Interviewer: The target is a bacterial bleomycin resistance protein.

Target sequence: MERIGLGHAVPVLRVRDADAAARFYVDHLGFARDWEHRFAPELPLYLQVVRGDCTLHLSEHEGDGTPHAAVWIAVDDVHALHADLHARGVDATVDEDAPGGATLTVEDPDGNQLRFCRPA

Starting binder: REYTIRLWYRGDDGEEREFELPVTVDLPEDELYRPVRGSLFAMSYAKNDEAREAVFADLEALAERLEAQQ

Modelled complex:
Amino acid sequence: MERIGLGHAVPVLRVRDADAAARFYVDHLGFARDWEHRFAPELPLYLQVVRGDCTLHLSEHEGDGTPHAAVWIAVDDVHALHADLHARGVDATVDEDAPGGATLTVEDPDGNQLRFCRPA
Amino acid sequence: REYTIRLWYRGDDGEEREFELPVTVDLPEDELYRPVRGSLFAMSYAKNDEAREAVFADLEALAERLEAQQ
């Protein structure tokens, strides 16, 4: 019996300045800037950043959500990620006592939280 | 009202490319964005130039439909 399968979600994060946000994701979180869209230079920018299997959209469009979103992101080794991000200038610490396991939380310039944890 | 659906991306050869599609509609920008955003989601799954061209073809069809509805 076949069941309806859902694929990967693509989180859309609301940002005020997608160029500035993309620089944070690229320079500090090791993402790559992939593609972008805009109707005109004075109109909202929308872009995709990727790292591994993680795909995020950064949107300046007012209808694409509220500030201060949170996204859980699976990572095989939270401490290795912490060391990687520390080398890129991120001053965050691993919460060893988090209920679901060791968790690293990073906040982007717009207050969106990226919560990295190894799924059980 | 004349907009351009513009996408900047990297092709299979590593070269930066730009897709541009003019569309003339009597809609404010946010109402044009609403039907376009599904194609932006499709772009996140386009892993080669053939897949990107399919997204562009869908955008061309969408623009024709929007212009026809005026």

Designer: The structures and binding effects are all computed rather than measured, and may be mistaken.

Interviewer: The first step mutates the binder with Y3V, Y9R and Y33N. What happens?

Designer: A large predicted loss. Y3, on the first strand, lay against target L43, while neighboring strand residue Y9 only grazed the target. Y33, on the helix, met target F39, Y46 and H61 and hydrogen-bonded to D64. The variant has no reliable placement, so I can only suspect that losing those rings matters. As after any loss, the mutations are dropped and the working design stands.

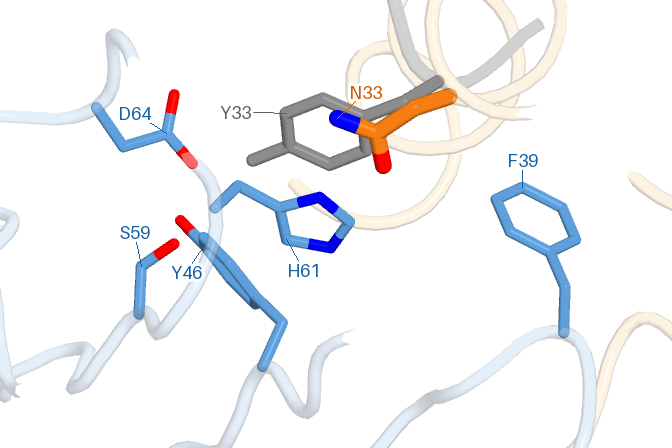
Y33N is shown by target F39, Y46, H61 and D64, with the old side chain gray, the new one orange and the target blue. Here and below, any dashes link polar atoms that lie close in one sampled model; the text goes by what most predictions agree on, which may be fewer bonds.

Interviewer: What about L32W and S44T, both on the helix?

Designer: The predicted effect is negative. W32 touches target F39 as leucine did, and T44 gains contact with target V10 and a hydrogen bond to H57. But binder Y33 loses target Y46 and its bond to D64, perhaps because the added bulk shifts the helix.

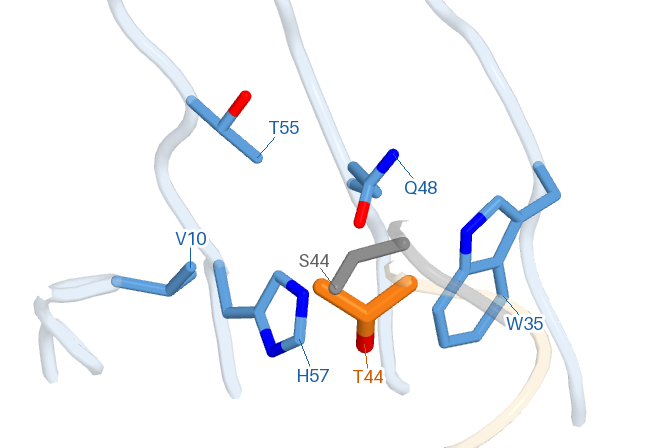
S44T is shown near target V10, W35, Q48, T55 and H57.

Interviewer: And L7Y with M43I?

Designer: They are predicted to weaken binding. Strand residue 7 still touches target W35 and H37, and helix residue 43 still touches W35. Binder Y33 again loses target Y46, so the new shapes may seat the binder differently.

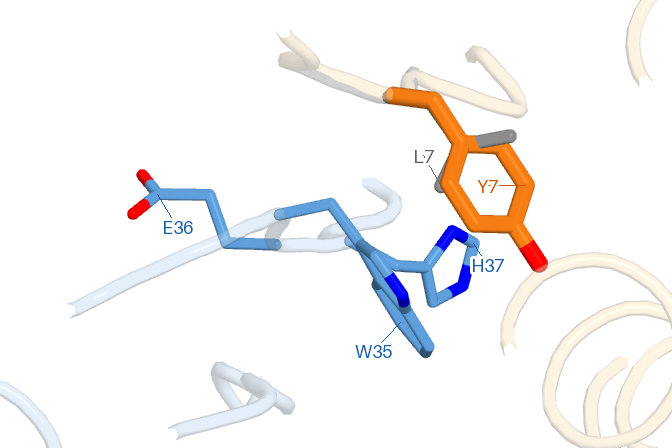
L7Y is shown beside target W35, E36 and H37.

Interviewer: How do R10E and R37Y fare?

Designer: The predicted loss is large. Strand residue 10 only brushes target D34 either way, and Y37, on the helix, gains a hydrogen bond to target D64. The contacts don't explain it, though removing positive charge near these aspartates could be costly.

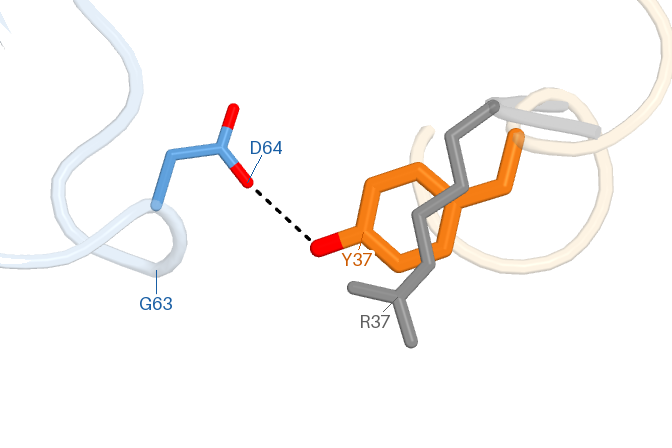
R37Y is shown near target G63 and D64.

Interviewer: What comes of R37T, F41I and S44K?

Designer: They are predicted to diminish binding. T37 picks up target Y46, but I41 and K44, like the helix residues they replace, only skim the area around target V10 and H57. On the strand, binder I5 trades target F39 for H37, which binder L7 loses, suggesting a less favorable fit.

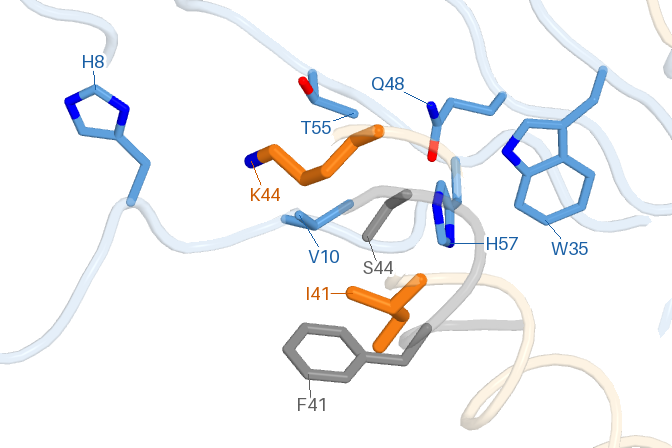
S44K and F41I are shown near target H8, V10, W35 and H57.

Interviewer: Suppose we combine L7R, E29Y and L32V.

Designer: That gives a predicted loss. R7 hydrogen-bonds to target H37 but leaves W35, whose ring probably suits a nonpolar partner. On the helix, Y29 spreads across the target loop but gives up glutamate's hydrogen bond to H61. V32 keeps target F39, while binder Y33 loses both F39 and Y46.

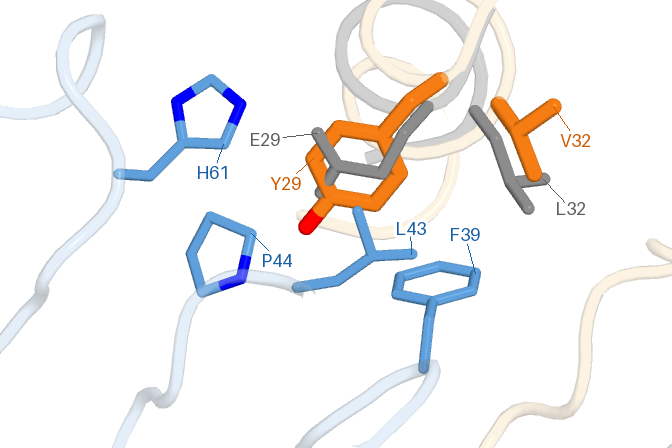
E29Y and L32V are shown with target F39, L43, P44 and H61.

Interviewer: What do R6Q, W8I and Y33H do?

Designer: They are predicted to strengthen binding, and all enter the working design. Q6 and I8 preserve the backbone pairing with target R38 and E36, and Q6 adds a backbone hydrogen bond to target H37. H33 still meets target F39, Y46 and H61 and bonds to D64. Histidine's compact, polar ring may suit this partly aromatic, partly charged site, but no mutation can be credited alone.

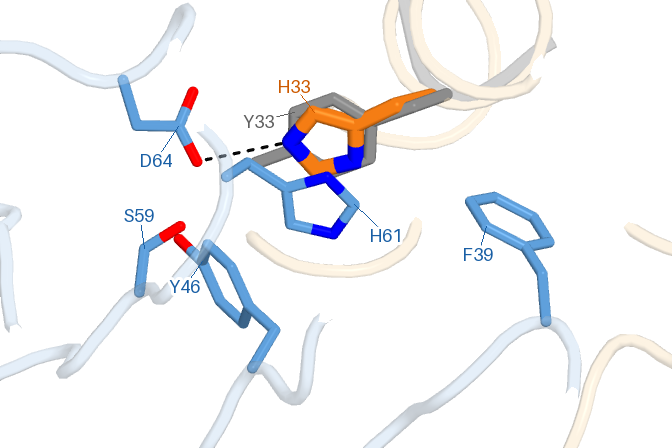
Y33H is shown among target F39, Y46, H61 and D64.

Interviewer: Where do T4S, E29W and H33Y lead?

Designer: To a predicted loss. S4 keeps the strand's backbone bond to target F39, and Y33 makes much the same contacts as histidine. W29 loses target F39 and the hydrogen bond to H61, which hints that extra bulk cannot replace that polar contact.

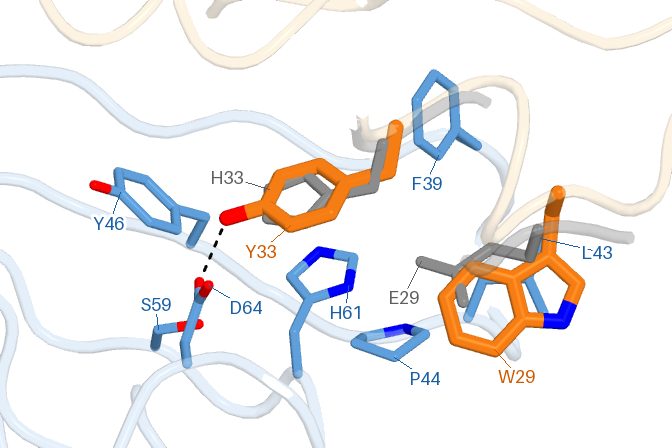
H33Y and E29W are shown with target F39, L43, P44, Y46, H61 and D64.

Interviewer: How about T4E with R37Y?

Designer: The predicted effect is negative. E4 retains the backbone bond to target F39, and Y37 touches and hydrogen-bonds to target D64. Nothing there accounts for the loss, although once more the binder becomes more negative against an acidic surface.

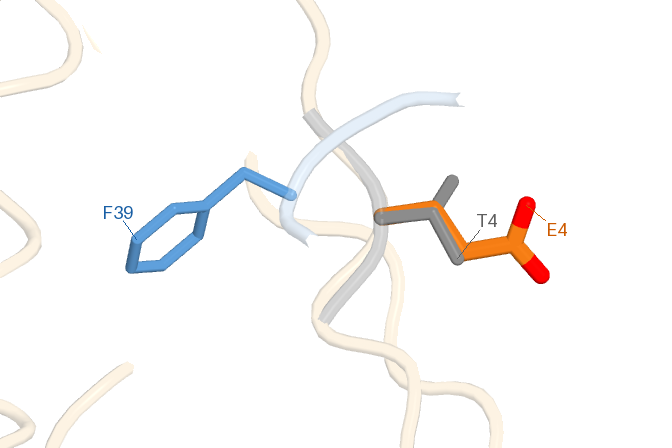
T4E is shown beside target F39.

Interviewer: And T4L with L32H?

Designer: They are predicted to weaken binding greatly. Both original residues engaged target F39, T4 through its backbone and L32 through its side chain. With no dependable model of the complex, I can only guess that polar histidine is a poor substitute in that greasy spot.

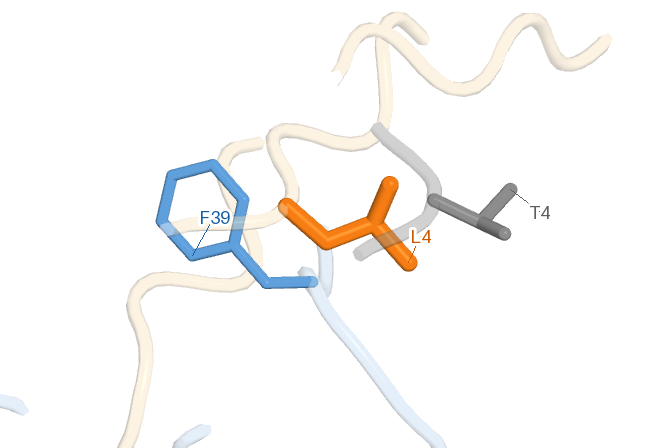
T4L is shown by target F39, with the variant overlaid on the earlier design's pose.

Interviewer: What follows from L7I and L40Q?

Designer: A large predicted loss. I7 keeps target H37 but loses W35. L40 sat on the helix against target W35, H37 and Y46, and Q40 stays there, now hydrogen-bonding to H37. That bond may not repay the cost of burying an amide among rings.

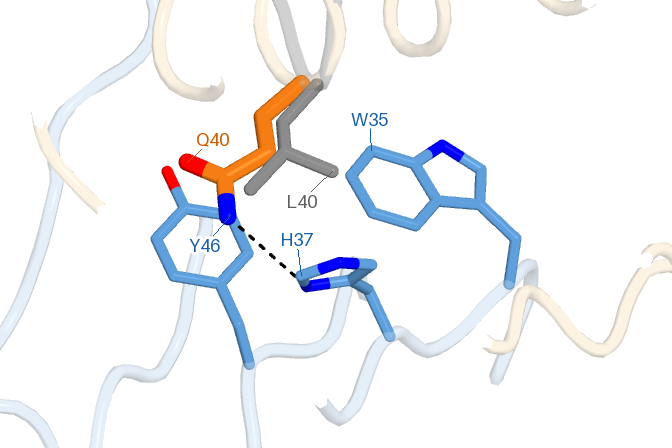
L40Q is shown with target W35, H37 and Y46.

Interviewer: What about T4R, I5L and H33N?

Designer: They are predicted to diminish binding. R4 keeps the backbone bond to target F39, and L5 adds target H37 to its F39 contact. N33, however, retains only F39, losing target Y46, H61 and D64. Asparagine seems too small to span the site.

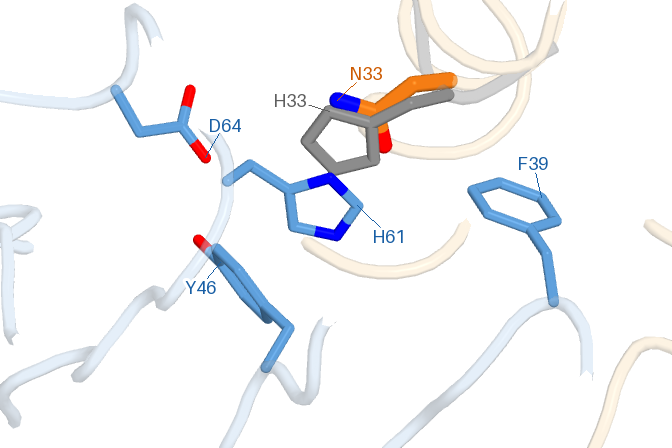
H33N is shown near target F39, Y46, H61 and D64.

Interviewer: How do Q6M, L7A and R10N turn out?

Designer: The predicted effect is negative. M6 keeps glutamine's backbone bonds, and N10, like arginine, hardly reaches the target. A7 gives up leucine's hold on target W35 and H37. Binder Y9 now touches W35, but that may not fill the gap.

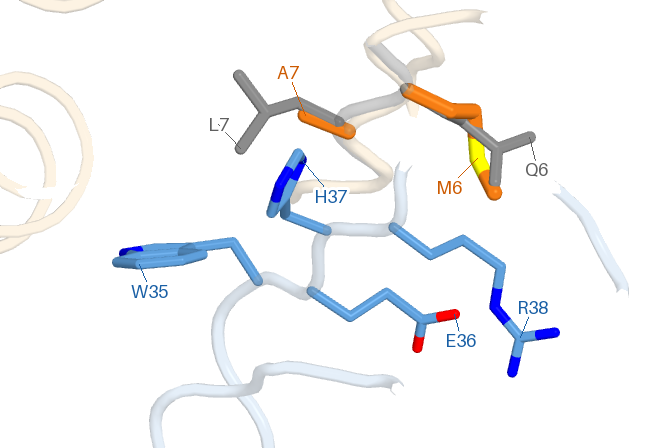
Q6M and L7A are shown along target W35, E36, H37 and R38.

Interviewer: And E29K with L40M?

Designer: The pair is predicted to weaken binding sharply. K29 keeps only target L43, losing F39, P44 and the bond to H61, and M40 loses target Y46. Binder H33 also parts from target F39, Y46 and D64, suggesting that its neighbors help hold it in place.

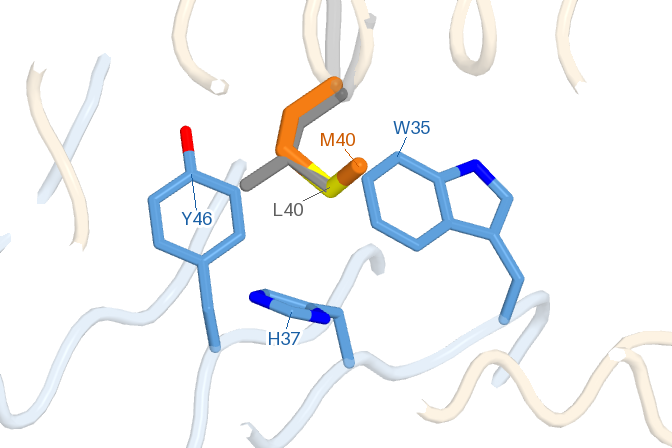
L40M is shown with target W35, H37 and Y46.

Interviewer: What happens with E29D and L32A?

Designer: There is a large predicted loss. The shorter D29 misses target H61 and lies near target E42, where like charges probably repel. A32 scarcely reaches target F39. Binder H33 and L40 both lose target Y46, and H33 its bond to D64.

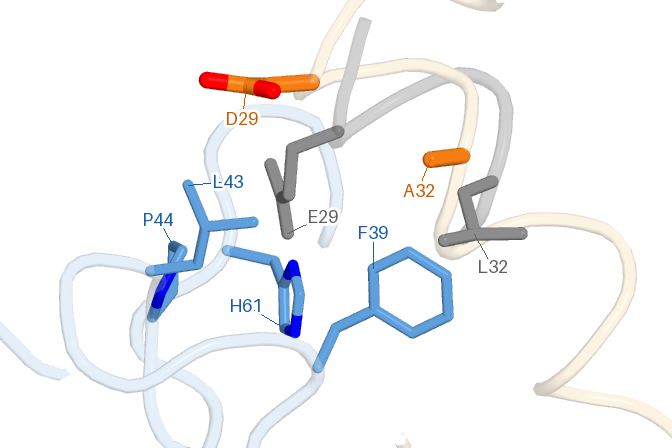
E29D and L32A are shown near target F39, L43, P44 and H61.

Interviewer: What of R1V, I8N and M43Y?

Designer: They are predicted to diminish binding greatly. V1, at the strand's start, loses arginine's salt bridge to target E42. N8 keeps the backbone bond to target E36 but no longer rests against it, while Y43 still touches target W35. Lost charge pairing and asparagine's weaker preference for strands could both contribute.

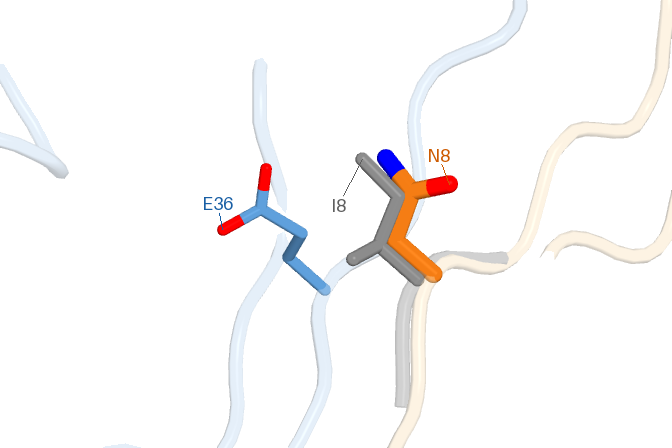
I8N is shown beside target E36.

Interviewer: And D30S with Y45E, on the helix?

Designer: They are predicted to boost binding, and both join the working design. Y45 hydrogen-bonded to the backbone of target H8, whereas E45 bonds to the histidine itself, a natural partner for a carboxylate. Residue 30 makes no lasting target contact either way, and binder R37 gains a bond to the backbone of target G63. Either mutation could be responsible.

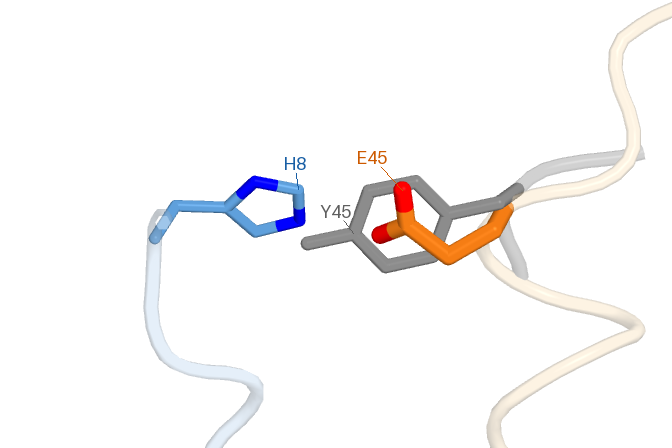
Y45E is shown beside target H8.

Interviewer: Which design is best overall?

Designer: The one carrying R6Q, W8I, D30S, Y33H and Y45E. It shows a large predicted gain over the start, with a confidently modelled interface.

Final binder: REYTIQLIYRGDDGEEREFELPVTVDLPESELHRPVRGSLFAMSEAKNDEAREAVFADLEALAERLEAQQ

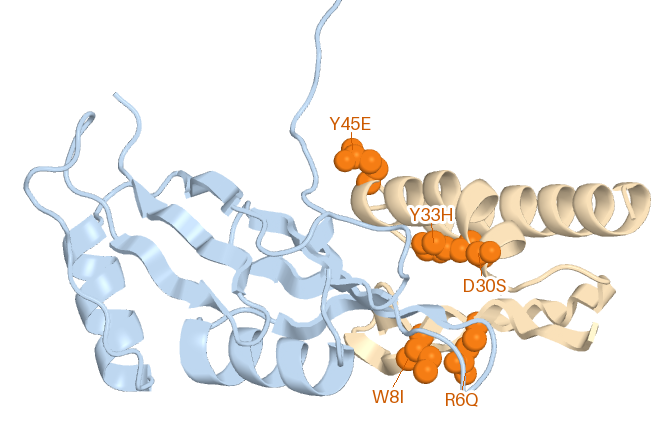
The final complex has the target in pale blue, the binder in pale orange and the changed side chains as orange spheres.

Interviewer: So what does this target want from a binder?

Designer: The predictions favor a strand whose residues 4, 6 and 8 pair through their backbones with target F39, R38 and E36. They favor nonpolar cover for the target's rings: binder Y3, I5, L32 and V36 around F39, and L7, L40 and M43 against W35. Every variant replacing leucine at 7, 32 or 40 brings a predicted loss, though always alongside other mutations.

Around that core, they favor polar side chains with enough reach: binder E29 to target H61, a hydrogen-bonding ring such as H33 by target Y46 and D64, R37 forming a salt bridge with D64, and E45 to target H8. They argue against shrinking the core leucines or making them polar, stripping arginines near the target's acidic residues, and adding contacts at the expense of those at position 33.